We started from a 70-residue minibinder with three helices, modelled against the N-terminal stretch of PrtN, a pyocin activator protein from Moraxella.

The target sequence was: MQISTQDYLFLQFGRLVISLDDVCAVYFPQLKRTQITRKAGEQGFPFPCFRLVDSQKAPYFVHVSELAKAFDKARTTVNSDHAKLHA

The starting binder was: NPEEEEELSESENYEYLERLAKRIVEEHDESDADKILKFVEENGGPDIAPIFMKLYEKFYAEKEAKEEKQ

Predicted starting complex, target first:
């Protein structure tokens, strides 16, 4: 009958490890790149973000399993994650 | 070896996709499978959709062959 949130996200993005820019283009379109980078560095997203190399220029990534957990947990809460930075 | 790490990552994506296509064939009726196929057509990554469709068709044919043998 249904497949998991993780399965749908994998089909949507095509990868188990997804660039944060791709995630935000779909799910946080209001955030500019500088806001995305700052928020990821502060661990302000509801999922852990990581870089593959130790560089301030390196892009952030999210594993599809962590993205799915965050979406399942936040299913009843709908809006911007900006207000949650200080919660 | 960076080339090996890239190949393993792509292999993990393909293995996940393969398991997912097989599970959809085995665990869902055709009505549910059609909804998932439509989702993939409309929302799936452009590289994923054709690969998923091939895998789905492969596993569907294997399932039919098994059911014919009973």
């Amino acid at each position: 009958m249904q497949i998991s949130t993780q399965d749908y996200l994998f089909l949507q993005f095509g990868r188990l490890v997804i660039s944060l820019d791709d995630v935000c283009a779909v799910y946080f379109p209001q955030l500019k790149r500088t806001q995305i980078t700052r928020k990821a560095g502060e661990q302000g997203f509801p999922f852990p973000c990581f870089r593959l190399v130790d560089s301030q220029k390196a892009p952030y990534f999210v594993h599809v399993s962590e993205l799915a957990k965050a979406f399942d947990k936040a299913r009843t809460t709908v809006n911007s994650d900006h207000a949650k930075l200080h919660a | 070896n960076p080339e090996e790490e890239e190949e393993l990552s792509e292999s993990e994506n393909y293995e996940y996709l393969e398991r997912l296509a097989k599970r959809i064939v085995e665990e869902h009726d055709e009505s549910d499978a059609d909804k998932i196929l439509k989702f993939v057509e409309e929302n799936g990554g452009p590289d994923i959709a054709p690969i998923f469709m091939k895998l789905y068709e492969k596993f569907y044919a294997e399932k039919e062959a098994k059911e014919e043998k009973q």

Every structure and outcome here was computed, and no affinity was measured.

The binder's first helix laid Asn13, Tyr16, Leu17 and Leu20 around target Phe10 and Leu11, while its Arg23 formed a salt bridge with target Asp7. The second and third helices covered target Ile3, Tyr8 and Leu11, and the loop between them hydrogen-bonded to the target's backbone. Substitutions always refer to the binder.

## Design 1

Computed against the starting design, Glu27Ala was negative for binding. Neither side chain at this first-helix position held a steady target contact. Binder His28 did lose target Gln2, and binder Phe52 lost target Leu11, so the cost may have been indirect.

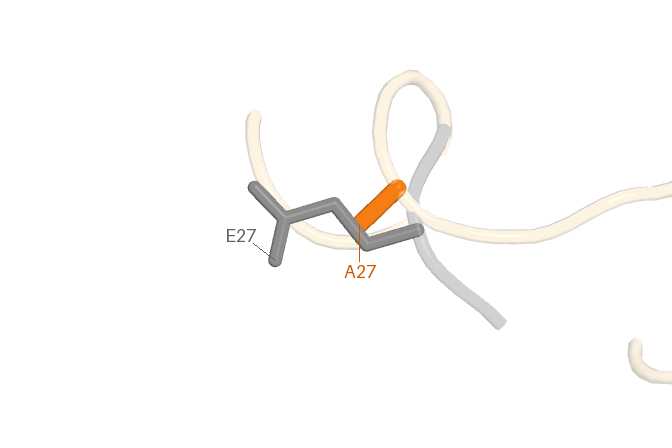
Glu27Ala, with no target residue near enough to draw; close-ups show old side chains in gray, new ones in orange and target residues in blue. In every panel, a dashed line is a polar contact in that particular model; the text goes by what most predictions agree on, which may be fewer bonds.

## Design 2

The binder bearing Asn13Trp, Leu17Ala, Asp32Met and Gly45Trp underperformed the starting design badly in the predictions, and could not be placed with confidence. Binder Asn13 and Leu17 had both rested on target Phe10, and binder Gly45 had bonded to the target's backbone. Crowding from tryptophan or lost packing could have been responsible.

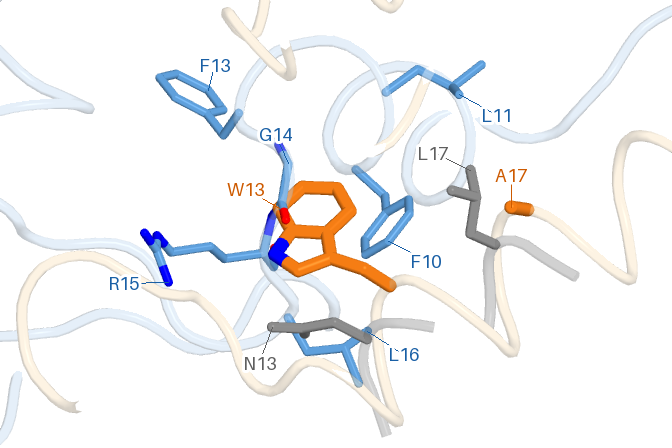
Asn13Trp and Leu17Ala, overlaid on the earlier pose near target Phe10, Arg15 and Leu16.

## Design 3

When Arg23Ile was made, predicted binding went down. The arginine's salt bridge to target Asp7 gave way to a grazing contact with target Met1. Binder Tyr16 gained some packing against that aspartate, but apparently this could not replace a charged partner.

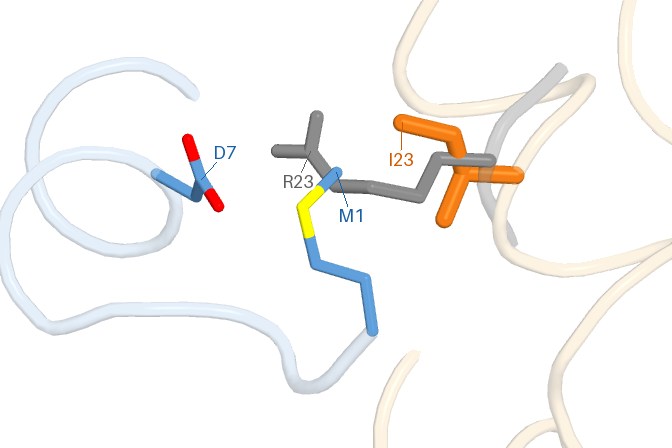
Arg23Ile with target Met1 and Asp7.

## Design 4

Carrying Ile24Val, Ile36Val, Phe39Tyr and Ile48Val, the binder was predicted to be stronger than the starting design. In the second helix, Tyr39 kept the ring's contact with target Tyr8, added a hydrogen bond to its backbone and reached target Leu11. Val24 and Val36 only brushed target Ile3, while Val48 traded target Phe10 for Leu11. The hydrogen bond was a plausible contributor, but no substitution was isolated. All four went into the working design, our best so far.

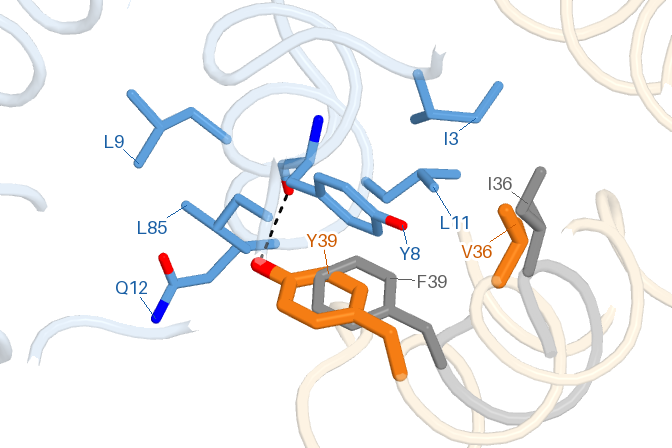
Phe39Tyr and Ile36Val near target Ile3, Tyr8, Leu11 and Gln12.

## Design 5

Adding Asn13Phe, Tyr16Gln and Glu27Ser was expected to make binding much weaker, and no reliable pose emerged. Binder Tyr16 had hydrogen-bonded to target Gln6 and Asp7 while lying against Phe10 and Leu16, and binder Asn13 had bonded to the backbone of that leucine. Removing both probably undermined the first helix's hold, although Glu27, by then touching target Met1, changed too.

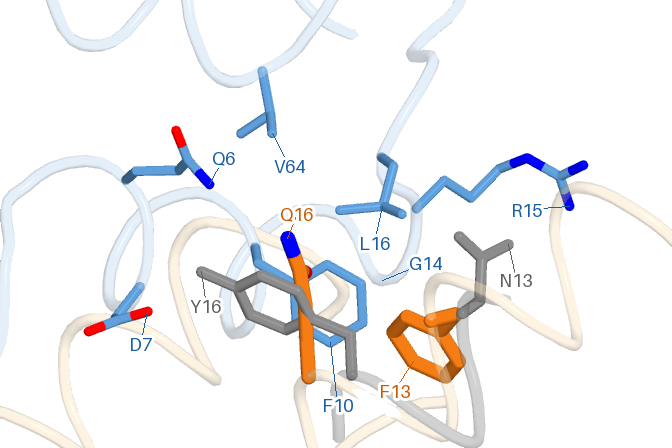
Tyr16Gln and Asn13Phe, overlaid on the earlier pose near target Gln6, Asp7, Phe10 and Leu16.

## Design 6

For the Gly45Asn variant, predicted affinity rose relative to the working design. This loop position kept its backbone hydrogen bonds to target Leu11 and Gln12. The asparagine added one to the backbone of target Phe13 and lay against Phe13 and Gly14, though binder Val48 lost target Leu11. A small amide suits exposed backbone, which likely explained the gain. Asn45 was carried forward.

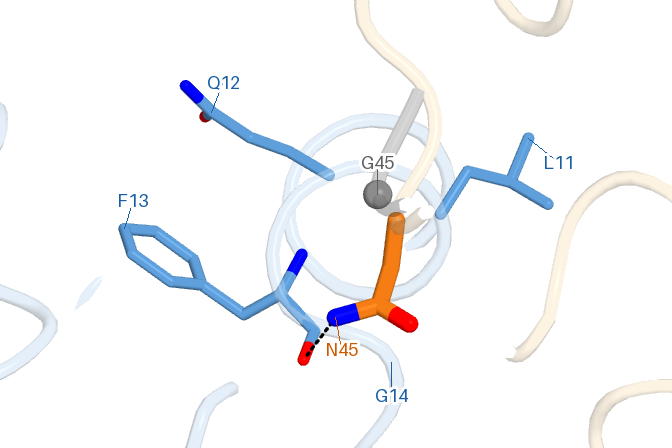
Gly45Asn beside target Leu11, Gln12, Phe13 and Gly14.

## Design 7

Computed against the working design, Asp32Met was flat for binding. The second-helix aspartate no longer had a steady partner, and methionine merely grazed target Tyr8. We kept aspartate.

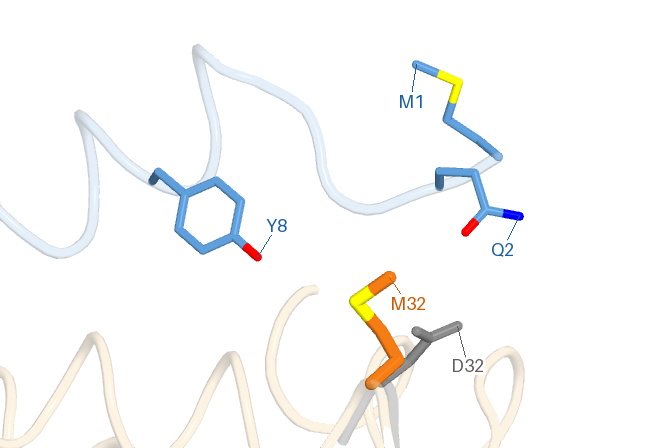
Asp32Met near target Met1, Gln2 and Tyr8.

## Design 8

The binder bearing Ala49Leu underperformed the working design in the predictions. Neither residue at this third-helix position steadily touched the target, so the contacts left the loss unexplained.

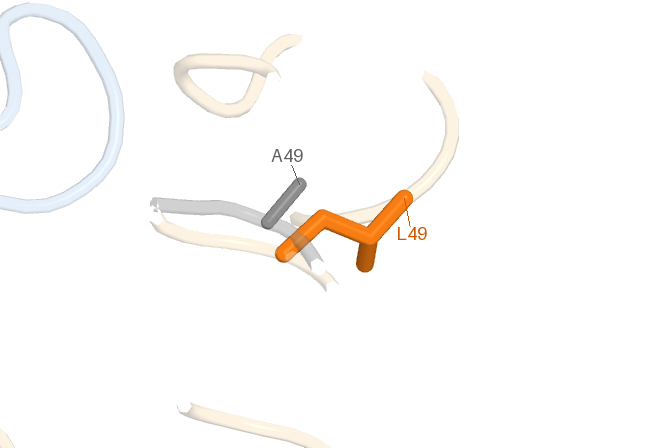
Ala49Leu, with no target residue close enough to show.

## Design 9

With Leu17Phe, Glu27Gln, Ala33Leu and Val48Phe, modelled binding went down sharply, and the binder's placement became uncertain. Binder Leu17 had fitted against target Phe10, and binder Val48 against target Gly14. Two new rings may have overfilled that region, but the other substitutions could also have mattered.

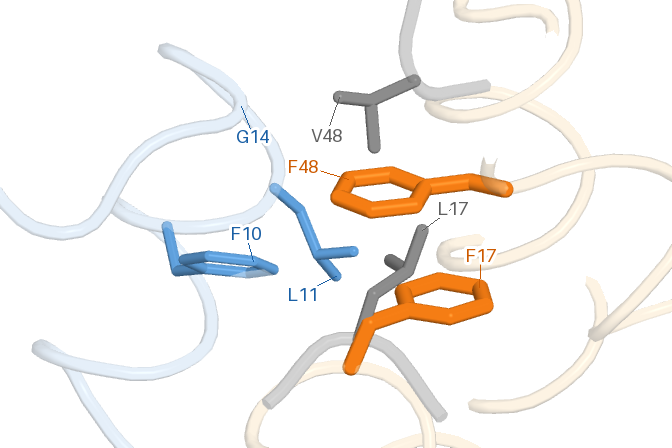
Leu17Phe and Val48Phe near target Phe10, Leu11 and Gly14.

## Design 10

Carrying Val24Ile, the binder was predicted to be no different from the working design. Valine had settled against target Ile3, whereas the restored isoleucine touched it only lightly. That contact seemed to matter little, and valine stayed.

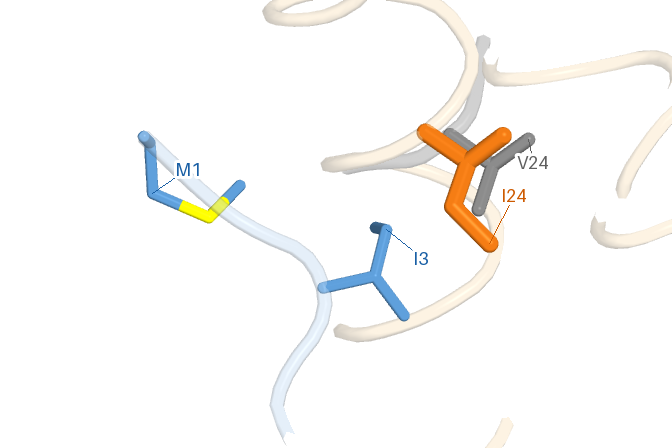
Val24Ile near target Met1 and Ile3.

## Design 11

Adding Leu20His was expected to make binding much weaker. Histidine sat against the same target residues, Asp7 and Leu11, and binder His28 even gained target Met1. The likely problem was chemistry: a flat, polar ring is a poor replacement for leucine against a hydrophobic side chain.

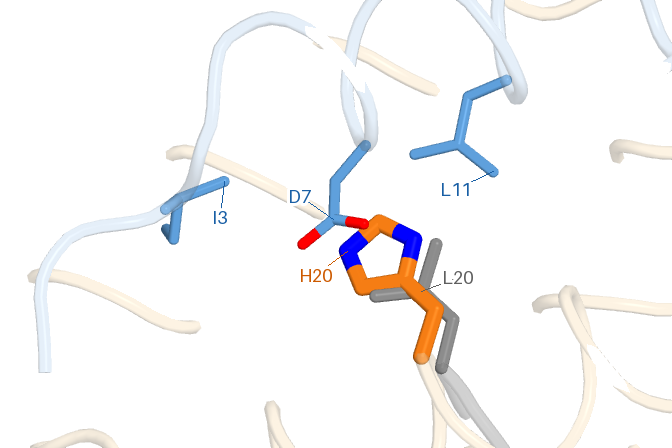
Leu20His with target Ile3, Asp7 and Leu11.

## Design 12

For the variant with Ser11Pro, Asp32Met and Tyr39Phe, predicted affinity stayed level. Position 11 remained away from the target, and Met32 reached target Ile3. Phe39 lost the hydrogen bond but lay against target Tyr8, Leu11 and Gln12. The hydroxyl therefore looked dispensable, at least in this company. Nothing was carried forward.

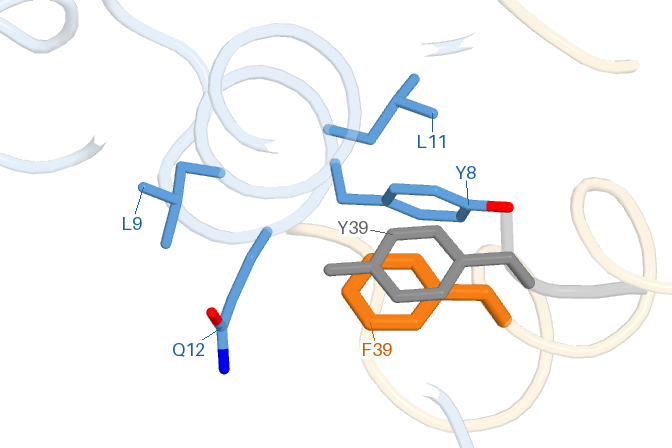
Tyr39Phe among target Tyr8, Leu9, Leu11 and Gln12.

## Design 13

Computed together, Glu12Leu, Glu27Ile, Tyr39Phe and Phe52Trp were negative for binding. Positions 27 and 39 lost their hydrogen bonds to the backbone of target Met1 and Tyr8, Leu12 made no steady contact, and Trp52 stayed on target Leu11. Binder Asn13 and Tyr16 also lost their bonds to target Leu16 and Gln6. This thinning of polar contacts may have caused the decline.

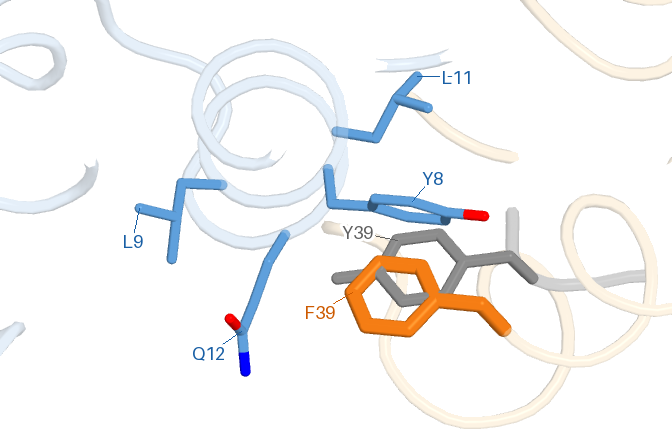
Tyr39Phe beside target Tyr8, Leu9, Leu11 and Gln12.

## Design 14

The binder bearing Ser9Leu, Leu17Tyr, Glu27Ile and Val40Arg fell far short of the working design in the predictions, with no trustworthy pose. Binder Val40 had covered target Leu11, an unpromising place for a long, charged side chain. Leu17, next to target Phe10, had also become a ring again. Neither could be blamed alone.

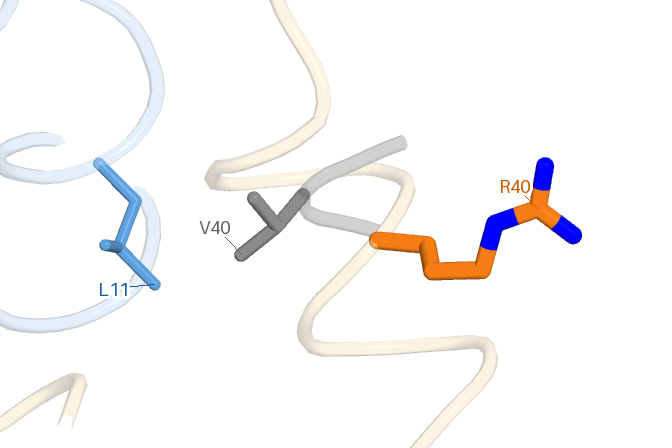
Val40Arg, overlaid on the earlier pose beside target Leu11.

## Design 15

When Ser9Val, Val24Ile and Asp47Val were made, predicted binding went up. Val9 brushed target Arg15 just as serine had, Ile24 lost steady contact with target Ile3, and loop position 47 stayed clear of the target. These contacts did not explain the gain. Val24Ile alone had been neutral, which pointed toward the other two substitutions or the combination. All three joined the working design.

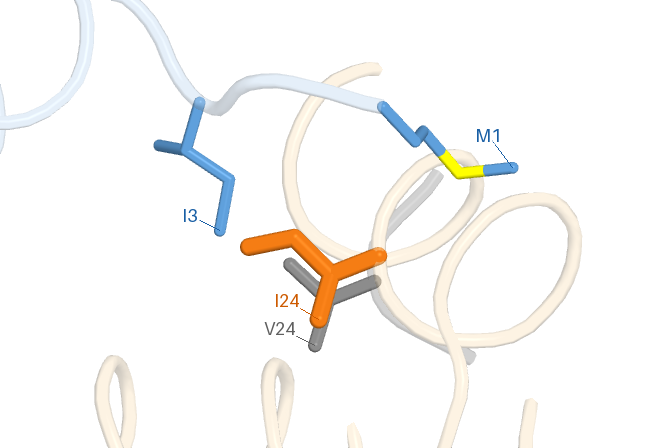
Val24Ile near target Met1 and Ile3.

## Design 16

Carrying Leu20Tyr, Arg23Gln, His28Gln and Phe52Met, the binder was predicted to be far weaker, and it found no dependable pose. The original residues had covered target Leu11, paired with target Asp7 and rested on the target's first three residues. Positions 20 and 23 had each proved sensitive alone, making them reasonable suspects.

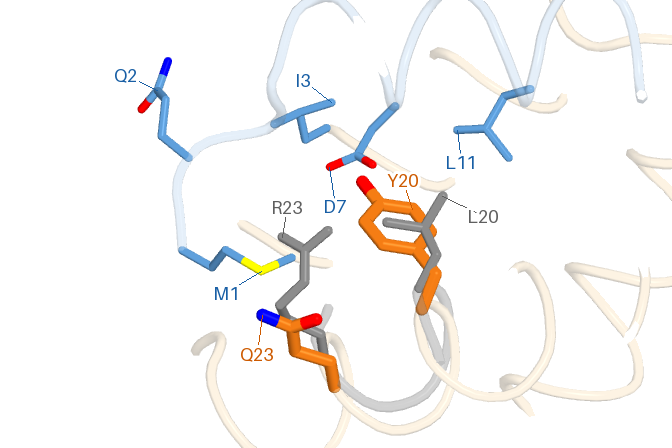
Leu20Tyr and Arg23Gln, overlaid on the earlier pose near target Ile3, Asp7 and Leu11.

## Design 17

Adding Asn13Gln, Asn43Ala, Asn45Glu and Phe52Thr was expected to weaken binding greatly. Gln13 preserved the old contacts, and position 43 remained marginal. Glu45, however, lost the hydrogen bonds to target Gln12 and Phe13, and Thr52 scarcely reached target Leu11. Binder His28 and Val36 also shed contacts. A looser loop and poorer hydrophobic cover probably shared the cost.

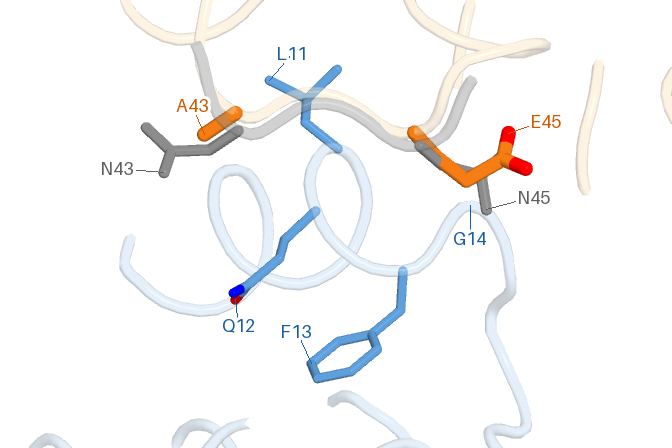
Asn45Glu and Asn43Ala beside target Leu11, Gln12, Phe13 and Gly14.

## What the predictions favored

The best binder was design 15, which had a confidently modelled interface and was predicted to bind far better than the start. It carried Ser9Val, Ile36Val, Phe39Tyr, Gly45Asn, Asp47Val and Ile48Val, with position 24 back at isoleucine.

Its sequence was: NPEEEEELVESENYEYLERLAKRIVEEHDESDADKVLKYVEENGNPVVAPIFMKLYEKFYAEKEAKEEKQ

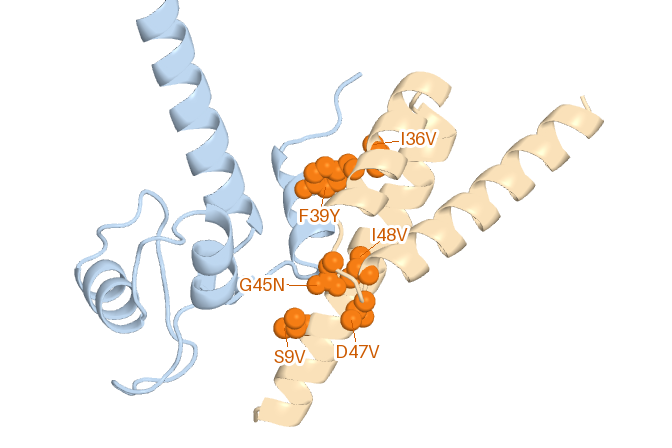
The final complex, with the target in pale blue, the binder in pale orange and side chains that differ from the start as orange spheres.

The predictions favored hydrophobic cover over target Phe10 and Leu11, supplied by binder Leu17, Leu20, Val40 and Phe52, with Val48 against target Gly14. Beside target Tyr8, binder position 39 accommodated either tyrosine or phenylalanine.

Around that patch, they favored well-placed polar groups on the binder: Arg23 for target Asp7, Tyr16 for target Gln6 and Asp7, and Asn13 and Asn45 for the target's exposed backbone. Single substitutions gave the clearest support to Leu20, Arg23 and Asn45.

The changes to avoid were a polar ring at 20, loss of the positive charge at 23, alanine at 27 and leucine at 49. Large rings at 13, 17, 45 or 48 and arginine at 40 also accompanied steep predicted losses, though only in combinations, so those warnings were less certain.